Shaping an antibody Fv against a bacterial anti-sigma factor antagonist

The target is a bacterial anti-sigma factor antagonist, with this sequence: MNFEQEKKGDVIFITLPGETFEAAMVETFNRTIAPVIEENAFVVFDLSNIRFLDSMGCGTLVACQKKINEKGGKMGLCCAQKQVKAVFQLIGFSQLFDVFDTRKEALTGYS

The binder is an antibody Fv, whose variable domains start as: VH: EVQLQESGPSLVKPSQTLSLTCSVTGDSIEEARWSWIRKFPGNKLEYMGYIKIDLKTVYHPSLKSRISITRDTSKNQYYLQLNSVTTEDTATYYCARYELGYWGQGTSVTVSS VL: DIVLTQSPATLSVTPGDSVSLSCRASQSVKKMLHWYQQKSHESPRLLIKYATVLESGIPSRFSGSGSGTDFTLSINSVETEDFGMYFCQQSLADLPTFGGGTKLEIK

In silico complex, binder last:
């Protein structure tokens, strides 16, 4: 699992690869993201490629946010497709995360 | 590479306004937060304040009544105004990017009759 | 605002010694604590960010530790270029604040 990364100011944008984020990739994600969240306090996952997340994928994002919040940072999500945003609303994910439509909104929000 | 350079007067009389300019190269002024920091005689640092991407400002409470930080996107510059200065405002003034690691060289300002 | 207390105020050492500098916050800053070095007539230079992360280009003899209210900057085998002032800065609050500094000087 390789992440496309872009840093602007203090915010690192990470594009989740592939079209799905689910249980099978959780262990690899956690190992790969660990150094990134150590080095950065403001992290935004770009979900533009993602069409589906399962409950384990969602739980992994919650666990990642907890680690970032514990160091005093913030974690957000951006660029989710319409069907993914609808799921976020149904499961209350918008109450747990800052959800932005674009990278520009996320940058402004975390600066 | 990001570079910051302070400019302005080195001597200001008490009760006047101190005005400093920071010229920024290697970064777009509208995409980051920009700070003014000063070092007093005796090596004490004070974070004076900064301007955000959305133009809102955050100021040190002791300076809030007399400080103004503004920016000009067309010149890629941002500014400090400090009104009603006294000899206690004598310091080296730095511009710095809020997003860690980039500072100007500093400019020495003396407030004296 | 959040007060940062650095100790000792002055630390006299011989090159080759290993040292630790302390920064204590009046309330938790989590890991939003950064270390700067300032030599005479120079601008501050970022050494450590987020308590533990070494800034690019900084020698590996520098390291940071801590979380919450107690933080340490360590220098393993001090070199002659390391003498100068050291400041901690927090960025958890809306307005950052600096510690009072520690002067690292040759014995």
């Amino acid at each position: 699992m390789n992440f496309e990364q872009e840093k602007k100011g203090d915010v690192i944008f990470i594009t989740l690869p592939g079209e799905t984020f689910e249980a099978a990739m959780v262990e690899t994600f956690n190992r790969t993201i660990a150094p990134v969240i150590e080095e950065n306090a403001f992290v935004v996952f770009d979900l533009s490629n993602i069409r589906f997340l399962d409950s384990m994928g969602c739980g992994t994002l919650v666990a990642c946010q907890k680690k970032i919040n514990e160091k005093g940072g913030k974690m957000g999500l951006c660029c989710a497709q319409k069907q993914v945003k609808a799921v976020f609303q149904l499961i209350g994910f918008s109450q747990l995360f800052d959800v932005f439509d674009t990278r520009k909104e996320a940058l402004t929000g975390y600066s | 590479e990001v570079q910051l350079q302070e400019s302005g007067p080195s001597l200001v009389k008490p009760s006047q306004t101190l005005s400093l300019t920071c010229s920024v190269t290697g970064d777009s002024i509208e995409e980051a937060r920009w700070s003014w920091i000063r070092k007093f005689p005796g090596n004490k640092l004070e974070y004076m304040g900064y301007i955000k991407i959305d133009l809102k400002t955050v100021y040190h409470p002791s300076l809030k009544s007399r400080i103004s930080i503004t920016r000009d996107t067309s010149k890629n510059q941002y500014y400090l105004q400090l009104n009603s200065v006294t000899t206690e405002d004598t310091a080296t003034y730095y511009c710095a990017r809020y997003e860690l690691g980039y500072w100007g060289q500093g400019t020495s300002v003396t407030v004296s009759s | 605002d959040i007060v940062l207390t650095q100790s000792p105020a002055t630390l006299s050492v011989t090159p080759g010694d290993s040292v630790s500098l302390s920064c204590r916050a009046s309330q938790s800053v989590k890991k939003m604590l950064h270390w700067y070095q300032q030599k005479s007539h120079e601008s501050p230079r970022l050494l450590i960010k987020y308590a533990t992360v070494l800034e690019s280009g900084i020698p590996s003899r520098f390291s940071g530790s801590g979380s919450g209210t107690d933080f340490t900057l360590s220098i393993n085998s001090v070199e002659t270029e390391d003498f100068g002032m050291y400041f901690c800065q927090q960025s958890l609050a809306d307005l950052p604040t600096f510690g009072g500094g520690t002067k690292l000087e040759i014995k």

The target site joins K8, G9 and D10, the stretch from E38 to F42, a helix end and loop from N69 to G73, and the C-terminal residues L107, T108, Y110 and S111. Numbering runs sequentially along each chain and follows no antibody scheme. All structures and binding outcomes here are computed, and none has been checked by experiment.

Initially, heavy-chain R33 forms a salt bridge with target D10, while light-chain K30, K31, M32 and Y50 gather around target K71. Each candidate is made from, and compared with, the best design so far, called the reference.

The first candidate combines heavy-chain K52T with light-chain K30L and Y50F, and the result is a large predicted loss. Leucine cannot reproduce the hydrogen bond from K30 to the backbone of target N69, and phenylalanine lacks the hydroxyl of Y50, which lies against target E39, N40, A41 and K71. K52 only grazes target S111. No reliable pose emerges, and the three effects cannot be separated.

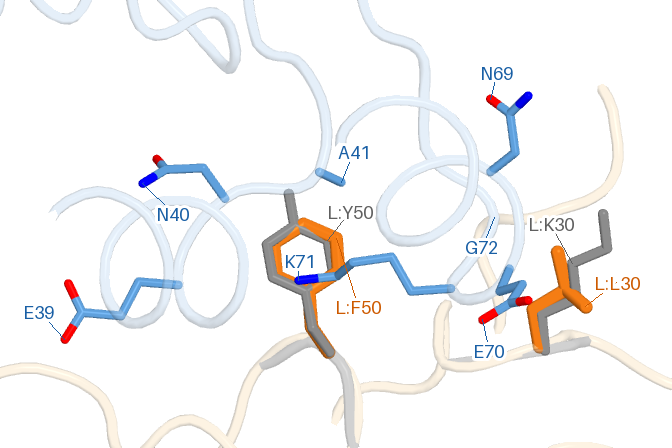
Light-chain Y50F and K30L are laid onto the reference pose near target E39 to A41 and N69 to G72, with old side chains gray, new ones orange and target residues blue. These views use one predicted model apiece and draw its polar contacts as dashes; some don't hold up in repeat predictions, and the text doesn't count them.

Heavy-chain R33P with light-chain K31W and K49R is predicted to be very damaging. Proline gives up the salt bridge to target D10, tryptophan adds bulk where K31 makes a backbone hydrogen bond with target K71, and arginine keeps a positive charge near target K7. Any of these might explain why the model cannot place the binder with confidence.

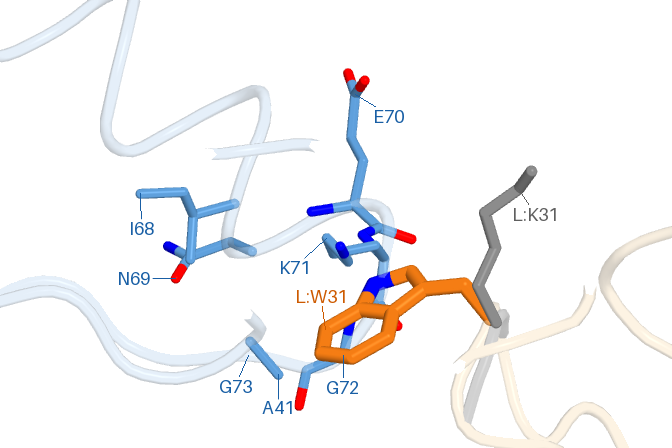
Light-chain K31W is overlaid on the reference pose beside target A41 and I68 to G73.

With light-chain Y50R, T52A and L92I, computed binding goes down sharply. T52 and L92 only brush target E38 and G72, respectively, so suspicion falls on replacing the well-packed Y50 ring with a flexible, charged side chain. There is no dependable pose to confirm this.

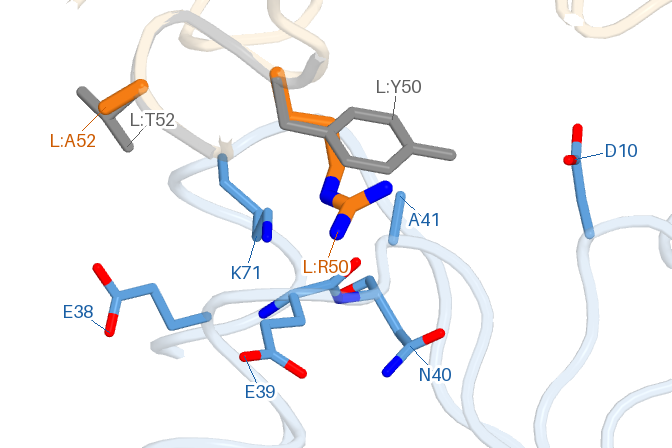
Light-chain Y50R and T52A appear on the reference pose with target E38 to A41 and K71.

A candidate carrying heavy-chain E99S and light-chain K31F and T52D is much less likely to bind, by the model. Serine removes an acid close to target D10, but aspartate adds one near target E38, and phenylalanine replaces a lysine that rests on target K71. The placement is uncertain, and any relief of repulsion cannot be judged separately.

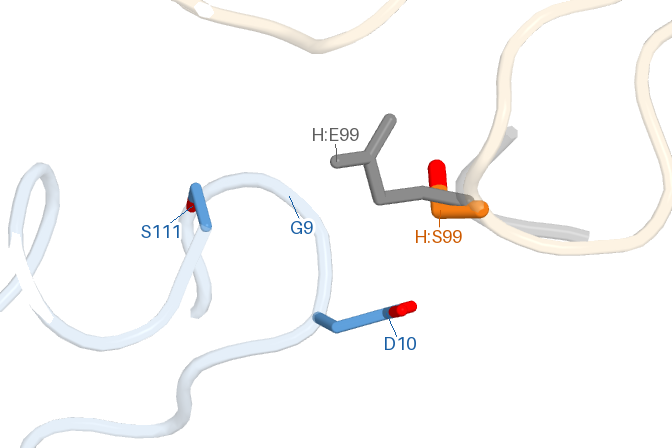
Heavy-chain E99S is set on the reference pose near target G9, D10 and S111.

The single swap heavy-chain Y98L gives a predicted gain. In CDR-H3, the tyrosine only skims target D10, and the leucine makes no lasting contact. Neighbouring heavy-chain R97, however, now rests on target G9 and hydrogen-bonds to its backbone, although some packing on target G9, F42 and S111 is lost elsewhere. The smaller side chain may let the loop settle differently. This candidate becomes the reference.

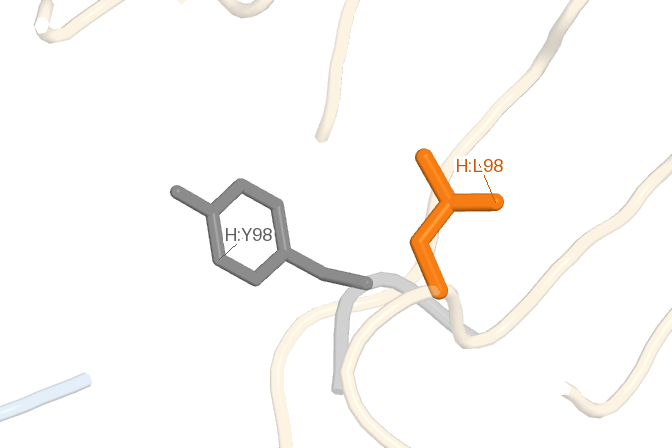
Heavy-chain Y98L is shown with the old binder laid onto the new pose and no target residue near enough to draw.

Heavy-chain I53P, E99K and L100P together are predicted to boost binding. Where E99 holds a like charge near target D10, K99 lies against D10 and F42 and hydrogen-bonds to the backbone of target Y110. P53 keeps contact with target S111 but gives up L107, and P100 stays peripheral. Elsewhere in the heavy chain, R97 gains a salt bridge with target D10, R33 bonds to the backbone of target S111, and D54 meets target T108. Charge reversal beside D10 is a plausible cause, though no candidate isolates it. All three swaps join Y98L in the new reference.

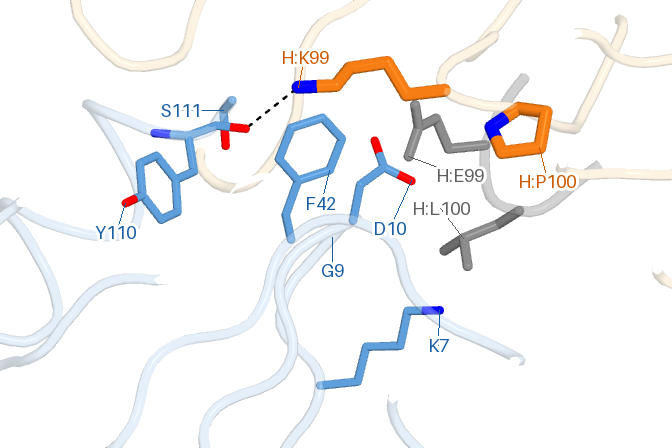
Heavy-chain E99K and L100P are shown with target K7, G9, D10, F42, Y110 and S111.

Heavy-chain E31Y, P53V and L98Y bring a predicted loss. Y31 still touches target K8 and L107 but cannot form the glutamate's salt bridge to K8. V53 adds a backbone hydrogen bond with target S111, while heavy-chain R33 trades its S111 bond for a salt bridge to target D10, and K99 leaves target D10 and F42. The missing acid and the restored Y98 may both contribute.

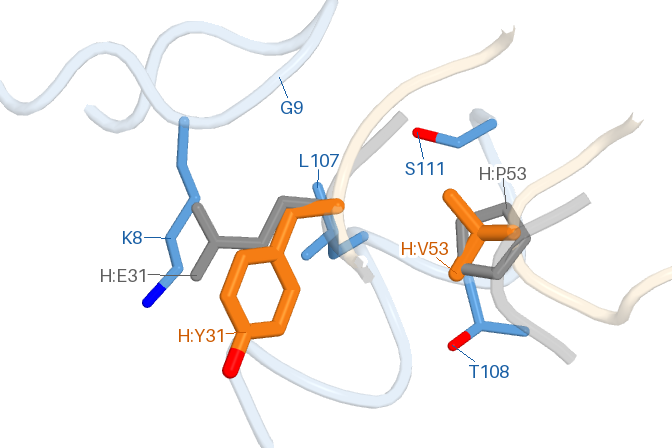
Heavy-chain E31Y and P53V appear beside target K8, G9, L107, T108 and S111.

On its own, light-chain Y50H is predicted to diminish binding greatly. The CDR-L2 tyrosine covers target N40, A41 and K71, whereas the histidine meets target F100 in a shifted pose. Heavy-chain R97 loses target G9 and D10, and K99 loses target F42. The smaller, more polar ring seems unable to hold the Fv in position.

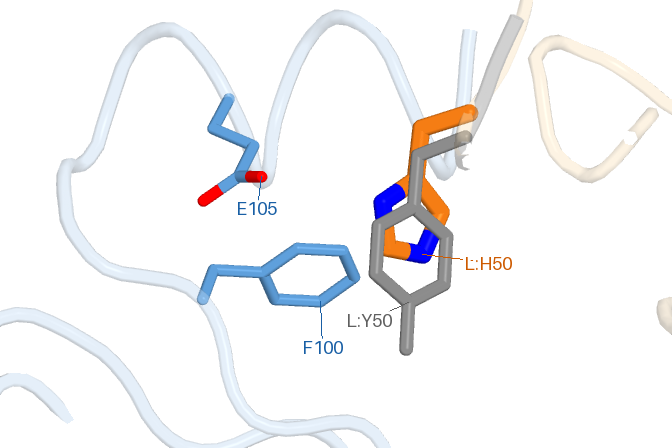
Light-chain Y50H is shown near target F100 and E105, with the old binder laid onto the new pose.

Computed binding goes far down with heavy-chain A32L and K99Y plus light-chain Y50G. Glycine removes the ring that covers target N40, A41 and K71, tyrosine removes the positive charge beside target D10, and leucine enlarges a residue lying close to target G9, D10 and S111. The model finds no convincing arrangement, so the blame cannot be divided.

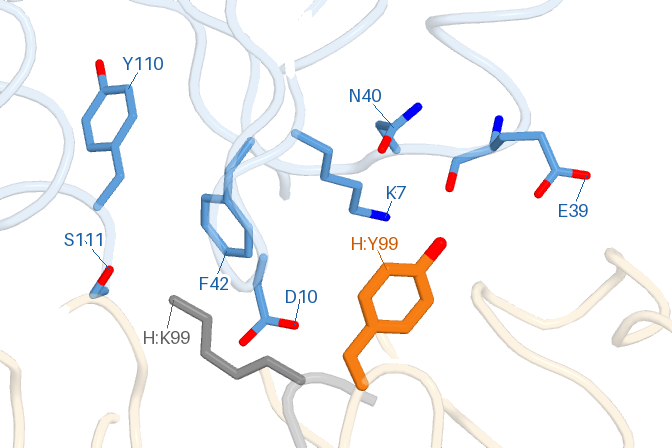
Heavy-chain K99Y is placed on the reference pose among target D10, N40, F42, Y110 and S111.

Heavy-chain E31I alone produces a large predicted loss. The isoleucine in CDR-H1 keeps contact with target L107, and its backbone hydrogen-bonds to target S111, but both the packing and the salt bridge with target K8 disappear. Since tyrosine here also loses that bridge, the charge pair appears to matter more than hydrophobic contact.

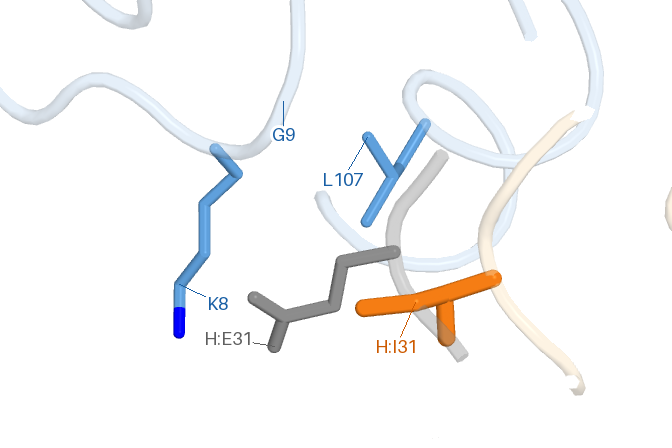
Heavy-chain E31I is drawn with target K8, G9 and L107.

Combining heavy-chain R97T with light-chain K30N and M32L is predicted to be severely damaging. Threonine cannot pair with the charge on target D10, asparagine may be too short to reach the backbone of target N69, and branched leucine may fit less well than methionine among target A41, F42, K71 and G72. Without a trustworthy pose, these remain inferences.

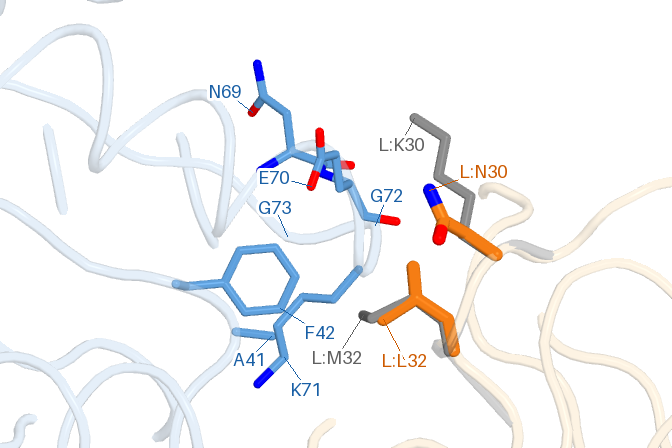
Light-chain M32L and K30N are overlaid on the reference pose by target A41, F42 and N69 to G73.

Heavy-chain P100G with light-chain V53T and P96L leaves the Fv less likely to bind, by the model. T53 exchanges packing on target E38 for a hydrogen bond to its backbone, and neither G100 nor L96 keeps a steady contact. New contacts appear with target D10, N40 and S111, but heavy-chain R97 loses target G9 and D10, and R33 loses its bond to target S111. Glycine may loosen CDR-H3, though it is not tested alone.

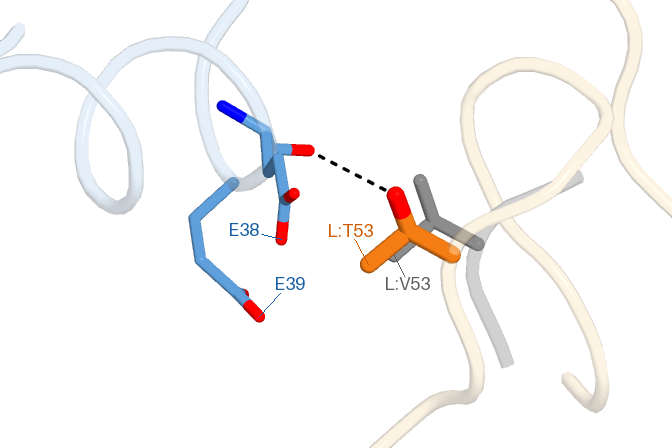
Light-chain V53T is shown next to target E38 and E39.

Heavy-chain A32S and K99L with light-chain T52S are predicted to diminish binding. L99 only grazes target D10, lacking the lysine's contact with target F42 and its bond to Y110. S32 stays marginal and S52 has no steady contact, which points to the lost amine as a likely cause. Heavy-chain R33 also loses its bond to target S111, and light-chain K49 loses a salt bridge with target E39.

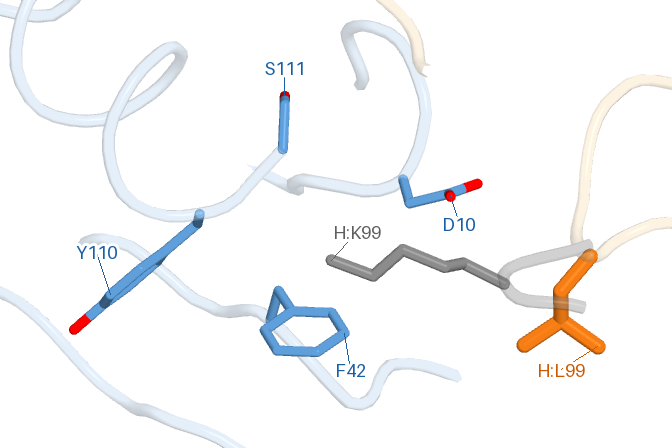
Heavy-chain K99L appears with target D10, F42, Y110 and S111.

With light-chain L92F, computed binding goes down. Leucine and phenylalanine both rest on target G72 from CDR-L3, so the contacts do not explain the difference.

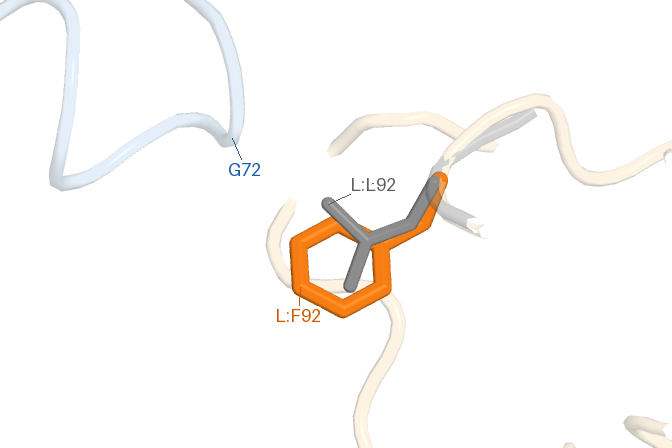
Light-chain L92F is drawn beside target G72.

A large predicted loss follows from heavy-chain R33T with light-chain K30E and M32K. Threonine lacks the arginine's reach toward target S111. Glutamate cannot donate the lysine's hydrogen bond to target N69 and brings a like charge near target E70, while K32 puts a charge against nonpolar target A41 and F42. No secure pose is found to distinguish these possibilities.

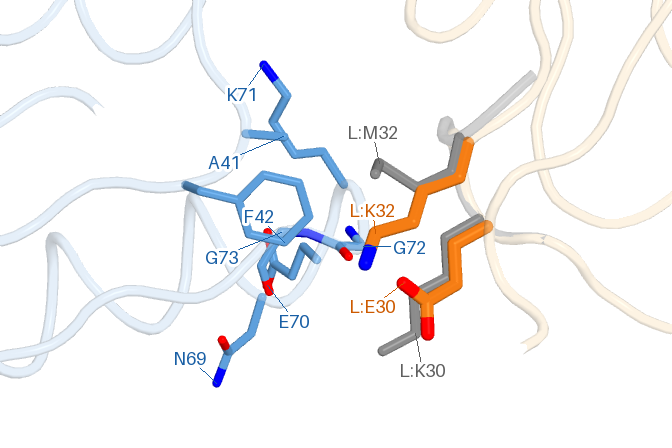
Light-chain M32K and K30E are set on the reference pose near target A41, F42 and N69 to G73.

Heavy-chain A32G is predicted to be highly damaging. The alanine makes only glancing contact with target G9, D10 and S111, and glycine retains just the last. Further away, heavy-chain D54 loses target T108, R97 loses its bridge to target D10, and K99 loses target F42. The methyl group probably helps shape the binding loops.

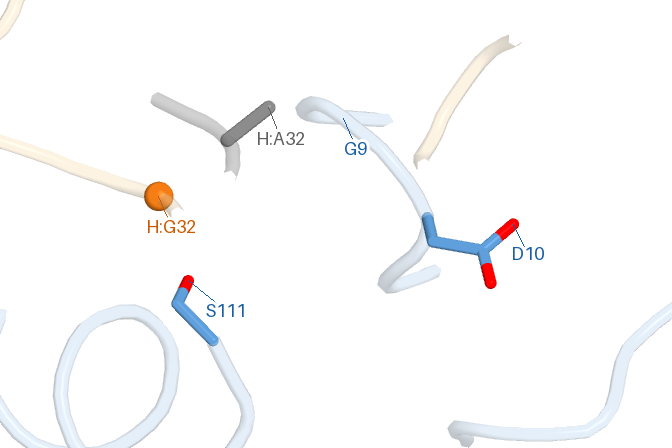
Heavy-chain A32G is shown with target G9, D10 and S111.

Heavy-chain R33A makes the Fv far less likely to bind, by the model. The arginine lies against target S111 and bonds to its backbone, whereas the alanine merely brushes target Q95 in a displaced pose. Heavy-chain R97 leaves target G9, and both heavy-chain K99 and light-chain M32 leave target F42. This suggests that R33 anchors the Fv at the target's C-terminus.

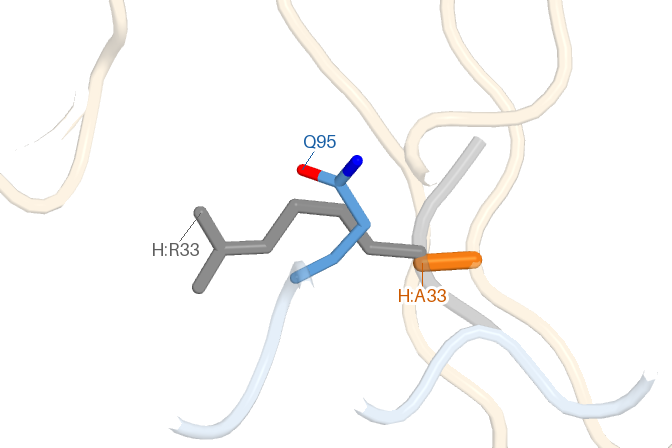
Heavy-chain R33A appears near target Q95, with the old binder laid onto the new pose.

The best design overall carries heavy-chain I53P, Y98L, E99K and L100P with an unchanged light chain. It shows a large predicted gain over the start and a confidently modelled interface.

Its sequences are: VH: EVQLQESGPSLVKPSQTLSLTCSVTGDSIEEARWSWIRKFPGNKLEYMGYIKPDLKTVYHPSLKSRISITRDTSKNQYYLQLNSVTTEDTATYYCARLKPGYWGQGTSVTVSS VL: DIVLTQSPATLSVTPGDSVSLSCRASQSVKKMLHWYQQKSHESPRLLIKYATVLESGIPSRFSGSGSGTDFTLSINSVETEDFGMYFCQQSLADLPTFGGGTKLEIK

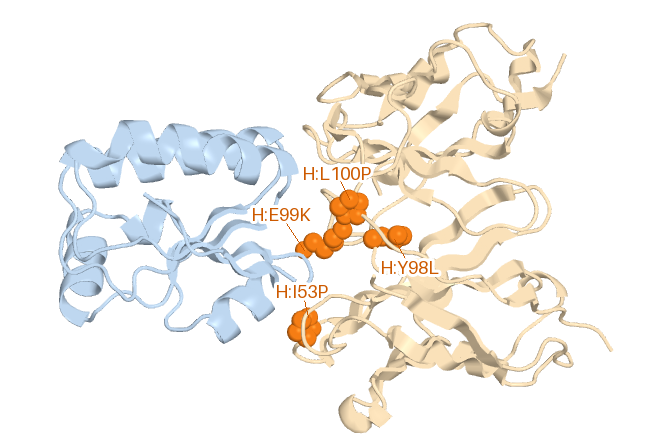
The whole final complex is shown with the target pale blue, the binder pale orange and the side chains that differ from the start as orange spheres.

Against this target, the predictions favor a heavy chain that complements the local charges: an acid at position 31 for target K8, and long basic side chains at 97 and 99 around target D10, with K99 also reaching target F42 and the Y110 backbone. They favor arginine at heavy-chain 33 for target S111, supported by alanine at 32 and leucine at 98, which seem to act indirectly. The heavy-chain prolines at 53 and 100 fit this arrangement, though their separate value is unknown.

On the light chain, the predictions favor tyrosine at 50 against target N40, A41 and K71, and leucine over phenylalanine at 92. Light-chain K30, K31 and M32 appear worth keeping around target K71, although that evidence comes only from combined swaps. The changes to avoid are those that remove a charge pair, shrink heavy-chain R33 or light-chain Y50, or put glycine at heavy-chain 32, where even a residue with little contact can matter greatly to predicted binding.